Mutating an antibody against a HAD-IA family hydrolase

The target is a HAD-IA family hydrolase from Morganellaceae: MKKNEYYVKLLGELSEKDILPGVKDFIIRANKLNIPCAVASASRNAPFILKKLNIDNYFNAIVDPALLSKGKPDPEIFLKAASSVDVLPQDAIGFEDAESGITALNRAGIFSVGVTADHSLLTGADLIISSFEEITPESVLKIKQ

The starting antibody Fv, numbered sequentially along each chain, is: VH: EVQLVQSGPELKKPGASVKVSCKASGYNIEFIPMNWVRQAPGQGLEWMGWINAHLNKTTYADDFKGRFVFSLDTSVSTAYLQISSLKAEDTAVYYCERNIHRDNWGQGTLVTVSS VL: DIQVTQSPSSLSASVGDRVTITCITSTDISISLNWYQQKPGKVPKLLISGADYLEPGVPSRFSGSGSGTDFTLTISSLQPEDVATYYCLQYKTLPFTFGQGTKVEIK

In silico complex, binder last:
Amino acid sequence: MKKNEYYVKLLGELSEKDILPGVKDFIIRANKLNIPCAVASASRNAPFILKKLNIDNYFNAIVDPALLSKGKPDPEIFLKAASSVDVLPQDAIGFEDAESGITALNRAGIFSVGVTADHSLLTGADLIISSFEEITPESVLKIKQ
Amino acid sequence: EVQLVQSGPELKKPGASVKVSCKASGYNIEFIPMNWVRQAPGQGLEWMGWINAHLNKTTYADDFKGRFVFSLDTSVSTAYLQISSLKAEDTAVYYCERNIHRDNWGQGTLVTVSS
Amino acid sequence: DIQVTQSPSSLSASVGDRVTITCITSTDISISLNWYQQKPGKVPKLLISGADYLEPGVPSRFSGSGSGTDFTLTISSLQPEDVATYYCLQYKTLPFTFGQGTKVEIK
């Protein structure tokens, strides 16, 4: 079984009501399976947001934005996220809800999952889903294969 | 390695139907969209549409609504393009292509429609 | 639907010349534009993704630029093997749209 990296992008207002549906259950299950997870957010607020949402403990790494020289769509943030958990880009899976993030994943050579209710958007992603409720860590690994 | 292998050339008369196949290996066609692209002789590339079984969604470009139908048979990992009521102007090479960013193209299928 | 206007429709240049091809879109597509090369009798090949990202194995004389509505493919020093038709494609939203193509020939 290949090791895969999972990345969750957190945006918007800082409450549990504002997290993407199914994200918490997804990361909890990934942790039980010993699948390493990293956060690849350029926001200096990412550690605070994750703590406020009670999900910070499920991530093996959070990329330090102070160590970044370039922003999305440059692949740097995702390459650093993968390396922070000792995963090669080709063995990783990235999740994004923004076009620039999908582009960054593609440039990094990382399998890209676009999360959007409007399926005419994020068309550069390898896989498009409406919410994390549609997938489990196991199911997305099978799709990548 | 992702590979897309298309069916061989077709010679048809106007009014007939044709079904072009595109067999995929190296990924799961149920979850990842398949694009279809047309190129008439001496002409440019035209995006015909895409099919995504996971989303239960098929999108056709305006010029391809009606006589052009995309389908999948996941049991044999094959996408299909069916063209009904063939016209001379349907003479073209038809390509299948995985997702537009991964540069995985089928080899093309020439469909010739002549009286 | 997003319209894509590619120009010129054809050009002829000498080996070593700088060649420029443009695509203009009817709405802002950010950087969601690819450039393809198609040699006679061959399938298209992706050269540039996301407006300016040079795909692996593509010679460095090719470059892409632009964002929003105006995009350019440049060949800094045209070579004989660059004879082909070049296409841009917008993928910001469905339906996707190809430019009309630019046929490049050597004088």

All structures and binding changes here are computed predictions, not laboratory observations.

Is light Ile31Gln + Ser49Gln predicted to reduce binding to the target? Yes, it falls below the template, the best design so far. Light Ile31 rests against target Pro73, and light Ser49 grazes target Arg107. The mutant cannot be placed reliably, so losing the nonpolar contact with proline is only a possible cause.

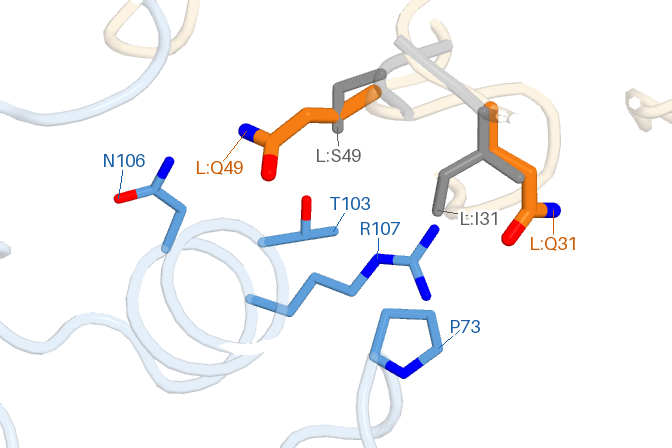
Light Ile31Gln + Ser49Gln near target Pro73 and Arg107, with old side chains gray, new ones orange and target residues blue. Each close-up shows one of several predicted models, with close polar atoms joined by dashes; the text follows the consensus of the predictions, so the two can differ.

Is light Ser32Phe + Ser49Gly expected to keep, gain or lose binding? It is likely to lose binding. Light Ser32 hydrogen-bonds to target Glu99, which phenylalanine's side chain cannot do, while glycine removes the side chain beside target Arg107. The mutant's placement is uncertain, and neither mutation can be singled out.

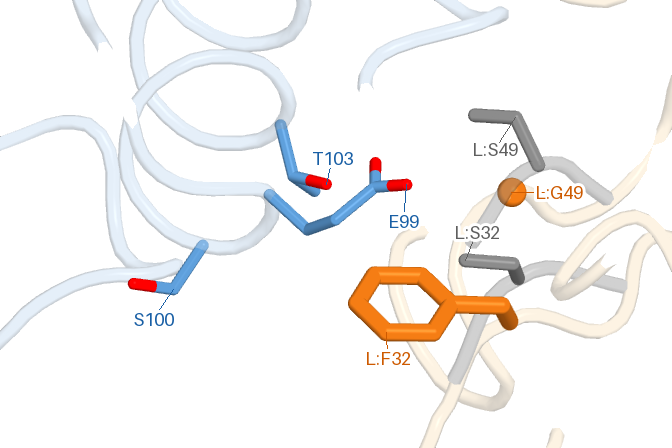
Light Ser32Phe + Ser49Gly near target Glu99 and Thr103.

True or false: heavy Lys57Leu + light Thr93Ser + light Leu94Ile would outperform the template in predicted binding. False, it would underperform. All three original residues lie by target Ser120, with light Leu94 packed against it. No dependable arrangement emerges for the mutant, leaving the cause open.

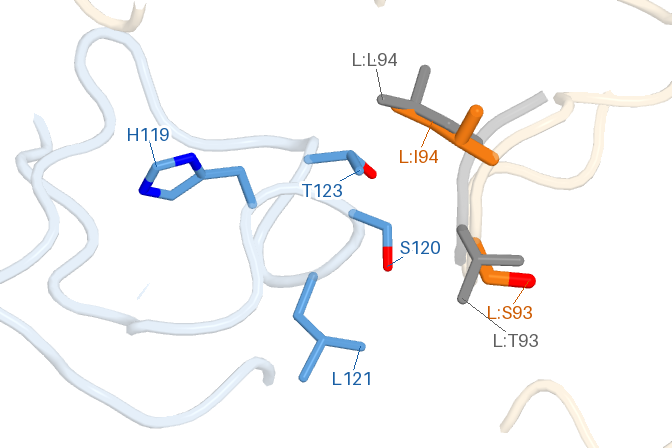
Light Thr93Ser + Leu94Ile near target His119, Ser120 and Thr123.

Where does light Asp52Trp + Leu94Ile stand relative to the template in modelled binding? Behind it. Tryptophan cannot keep light Asp52's salt bridge with target Arg107, and isoleucine moves the branch of the side chain touching target Ser120. Either could matter, as the new contacts are unresolved.

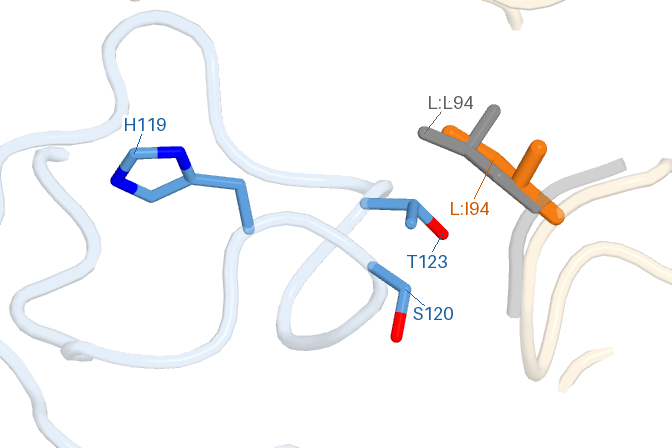
Light Leu94Ile near target Ser120 and Thr123.

Does heavy His54Phe reduce predicted binding? No, it increases it, and this mutant becomes the template. Histidine hydrogen-bonds to target Glu134, whereas phenylalanine packs against target Leu127, Ile129, Glu134 and Ile135. This largely hydrophobic patch appears to reward a nonpolar ring more than a hydrogen bond.

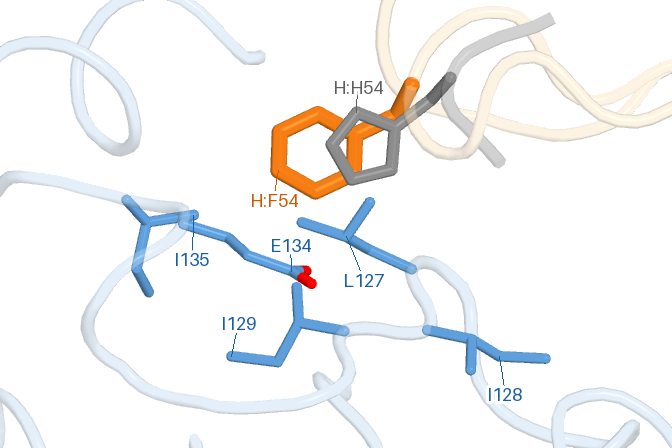
Heavy His54Phe near target Leu127, Ile129, Glu134 and Ile135.

Should heavy Ile32Val + heavy Arg102Tyr + light Glu55Gln keep, gain or lose binding? A gain is predicted, and all three are carried forward. Heavy Arg102 forms a salt bridge with target Asp126 and bonds to the target Ile110 backbone; tyrosine instead hydrogen-bonds to Asp126 and lies against it. Heavy Val32 keeps the contact with target Phe111, and light position 55 has no steady contact either way. Heavy Asn99 gains a bond to the target backbone as heavy His101 loses one. Tyrosine's fit may help, but its share is not isolated.

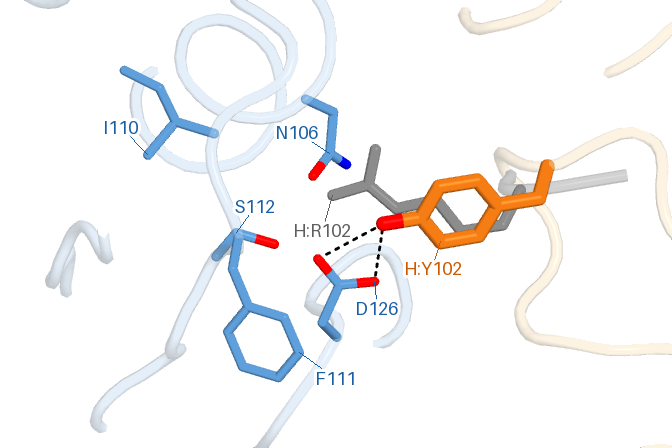
Heavy Arg102Tyr near target Ile110 and Asp126.

True or false: light Asp52Pro + Tyr53Leu would beat the template in computed binding. False, it would fall far short. Both original residues hold target Arg107, aspartate by charge and tyrosine by packing. Removing the acid and the ring together plausibly releases that arginine, and proline may distort the loop, though the mutant has no trustworthy structure to confirm this.

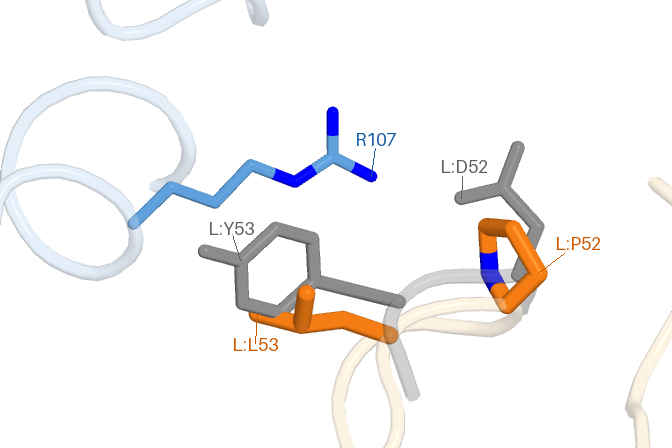
Light Asp52Pro + Tyr53Leu near target Arg107.

Where does heavy Leu55Phe + Tyr102Ile stand in predicted binding? Far behind the template. Heavy Leu55 fits against target His119 and Ile128, where a ring may be too bulky, and isoleucine lacks tyrosine's hydroxyl for bonding to target Asp126. Both explanations are tentative because the mutant's position is undetermined.

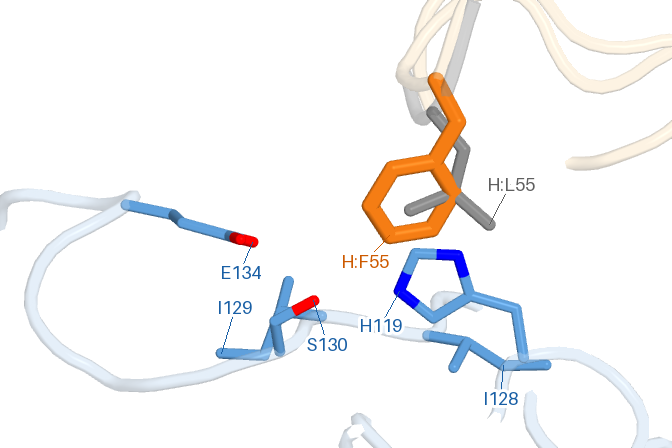
Heavy Leu55Phe near target His119 and Ile128.

Is heavy Phe54Leu + His101Arg expected to reduce binding? Yes, it is. Heavy Arg101 keeps histidine's bond to target Asn106, adds bonds to the target backbone and forms a salt bridge with target Asp126. However, heavy Leu54 touches target Leu127 without reaching Ile129, and heavy Leu55 loses target Ile128. The extra polar contacts apparently do not make up for the lost packing.

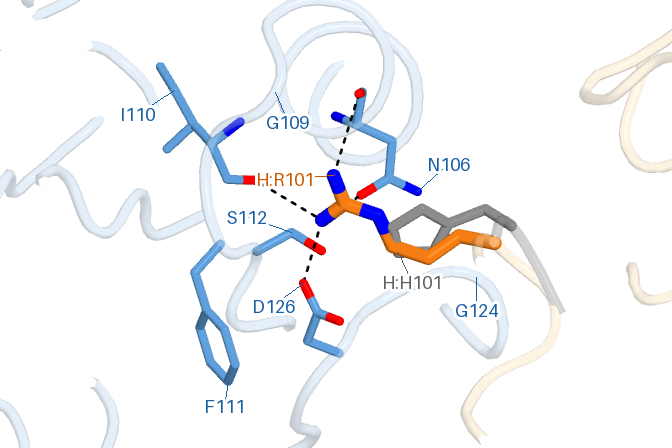
Heavy His101Arg near target Asn106, Ile110 and Asp126.

Would heavy Asn28Tyr + Lys57Arg keep, gain or lose binding? The prediction is a loss. Heavy Asn28 only brushes target Lys142, and tyrosine finds a contact with target Gln145. Arginine, though, drops heavy Lys57's hydrogen bond to target His119, while light Thr93 and Leu94 lose contacts with target Ser120. Loosening around this target loop may outweigh the new contact.

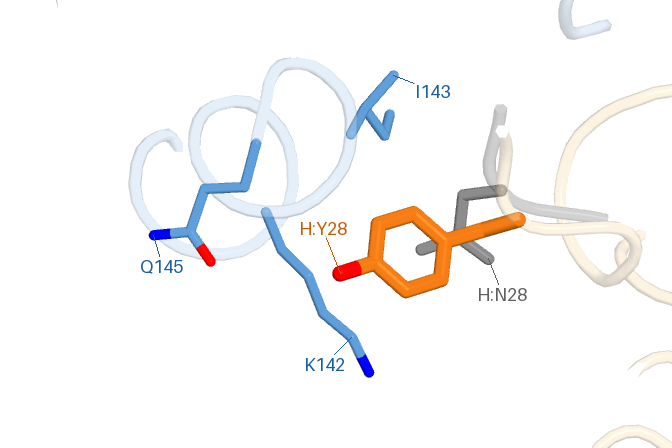
Heavy Asn28Tyr near target Lys142 and Gln145.

True or false: heavy Phe54Leu + light Thr93Val would outperform the template in modelled binding. False, it would do worse. Leucine again misses target Ile129. Valine resembles threonine in shape but lacks its hydroxyl, and the hydrogen bonds to target Ser120 disappear, as does heavy Lys57's bond to target His119. Either mutation could be responsible.

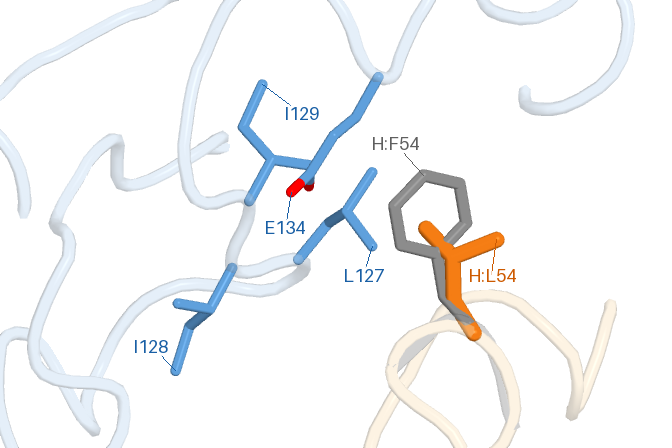
Heavy Phe54Leu near target Leu127 and Ile129.

How does heavy Trp50Tyr compare with the template in predicted binding? It comes in behind. Tryptophan covers target Thr123 and Ile128, but tyrosine makes no lasting contact. Heavy Phe54 also loses target Ile129, and heavy Leu55 trades target His119 for Leu127. Despite new backbone hydrogen bonds elsewhere, this site seems to need the larger ring system.

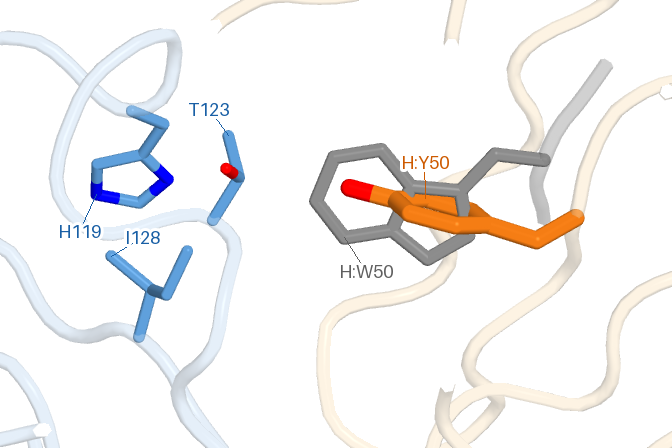
Heavy Trp50Tyr near target Thr123 and Ile128.

Does heavy Asn56Gly + Ile100Gly reduce computed binding? No, it increases it, and both glycines join the template. Heavy position 56 makes no steady contact before or after, and position 100 only skims the target around Gly124. Elsewhere, heavy Val32 gains target Asp126, light Leu94 gains target Thr123, and heavy Asn99 moves its bond from the target's Ala125 backbone to that of Thr123. Glycine may let the loops settle more closely, an indirect effect that cannot be assigned to one mutation.

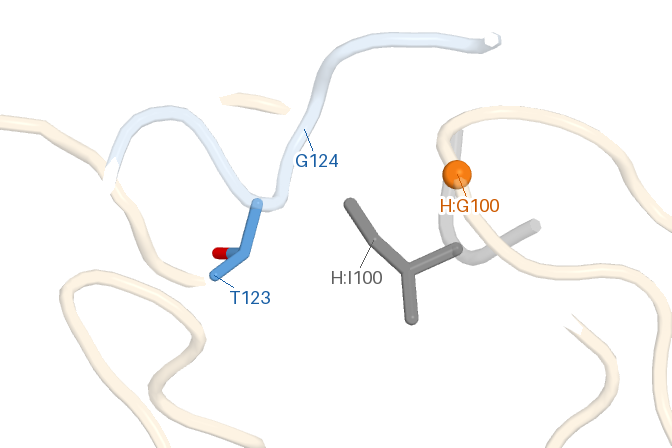
Heavy Ile100Gly near target Thr123 and Gly124.

Is heavy Val32Pro expected to keep, gain or lose binding? It is likely to keep it about level, so the template stays. Proline retains valine's contact with target Asp126 but gives up target Phe111. Heavy Phe31 picks up Phe111, perhaps compensating, although it loses target Lys142 and heavy Leu55 loses target Ile128.

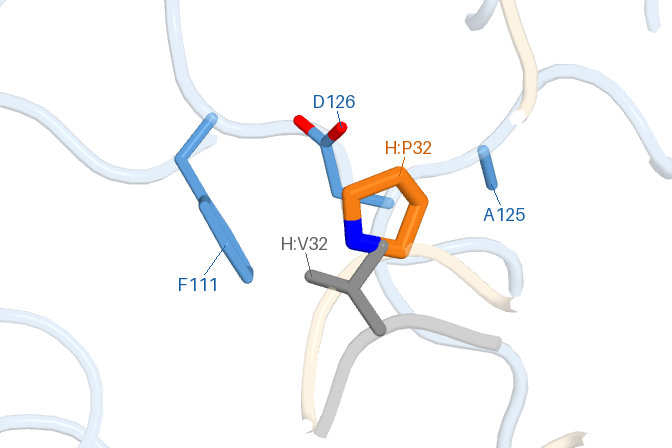
Heavy Val32Pro near target Phe111 and Asp126.

True or false: heavy Phe31Ser + light Ser32Gln would surpass the template in predicted binding. True, and it becomes the new template. Heavy Phe31 contacts target Leu127, Lys142 and Ile143; serine sits against Phe111 and Ile143. Heavy Asn28 and Phe54 now reach Ile143 too, suggesting that the smaller residue makes room, though heavy Val32 loses Phe111. Light Gln32 packs against target Glu99 in place of serine's hydrogen bond. The two contributions cannot be separated.

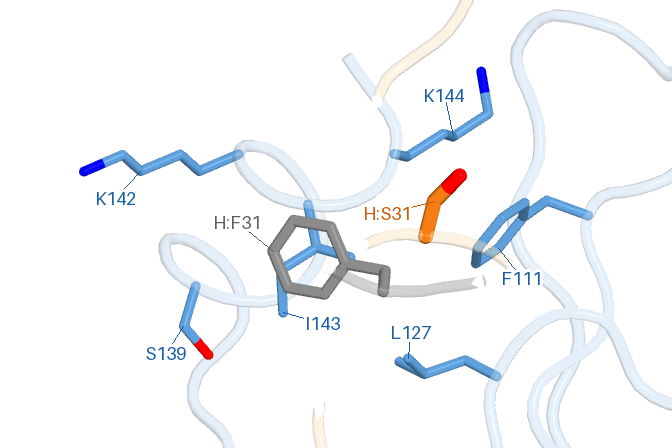
Heavy Phe31Ser near target Phe111, Leu127, Lys142 and Ile143.

Where does heavy Trp50Tyr + light Lys92Asn stand in modelled binding? Far behind the template. Tyrosine again makes little contact with target Thr123 and Ile128. Asparagine replaces light Lys92's salt bridge and packing against target Glu99 with a hydrogen bond, and light Thr93 lets go of target Ser120. Trp50Tyr was already unfavorable alone, and losing the charge pair probably adds to the cost.

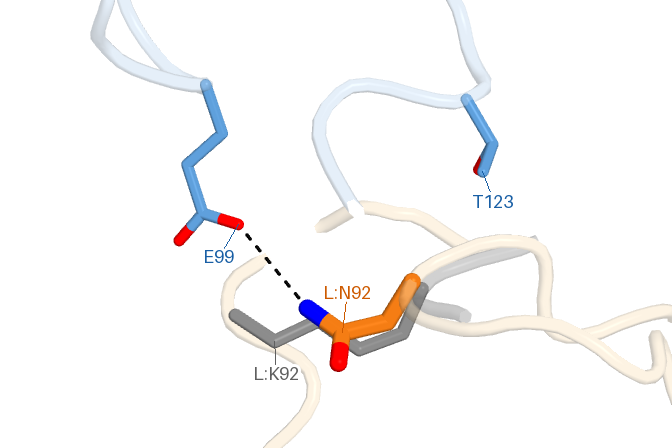
Light Lys92Asn near target Glu99 and Thr123.

The best design carries heavy Phe31Ser + Ile32Val + His54Phe + Asn56Gly + Ile100Gly + Arg102Tyr and light Ser32Gln + Glu55Gln. It is predicted to bind far better than the start, with a confidently modelled interface: VH: EVQLVQSGPELKKPGASVKVSCKASGYNIESVPMNWVRQAPGQGLEWMGWINAFLGKTTYADDFKGRFVFSLDTSVSTAYLQISSLKAEDTAVYYCERNGHYDNWGQGTLVTVSS VL: DIQVTQSPSSLSASVGDRVTITCITSTDISIQLNWYQQKPGKVPKLLISGADYLQPGVPSRFSGSGSGTDFTLTISSLQPEDVATYYCLQYKTLPFTFGQGTKVEIK

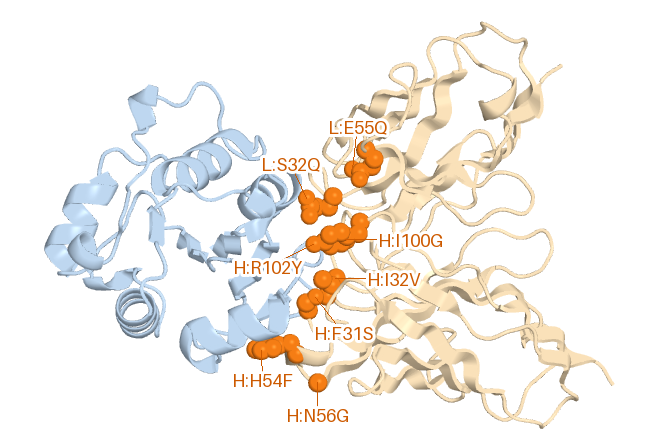
The final complex, with the target pale blue, the antibody pale orange and mutated side chains as orange spheres.

The predictions favor large aromatic residues on the target's hydrophobic surface: heavy Phe54 against Leu127, Ile129, Ile135 and Ile143, and heavy Trp50 against Thr123 and Ile128. These two have the clearest support, from single mutations. Heavy Leu55 adds packing on target His119 and Ile128. Small residues appear suitable at heavy 31, 56 and 100, and either valine or proline serves at heavy 32.

The target's polar residues appear to want matched partners: heavy His101 and Tyr102 for Asp126, heavy Lys57 for His119, light Thr93 for Ser120, light Lys92 for Glu99, and light Asp52 with Tyr53 for Arg107. Light Ile31 and Leu94 supply nonpolar contact with target Pro73 and Ser120. Evidence for these comes from combined mutations and is less certain. The predictions advise against shrinking heavy 50 or 54, removing the charged partners of target Glu99 and Arg107, or dropping the hydroxyls at heavy 102 and light 93.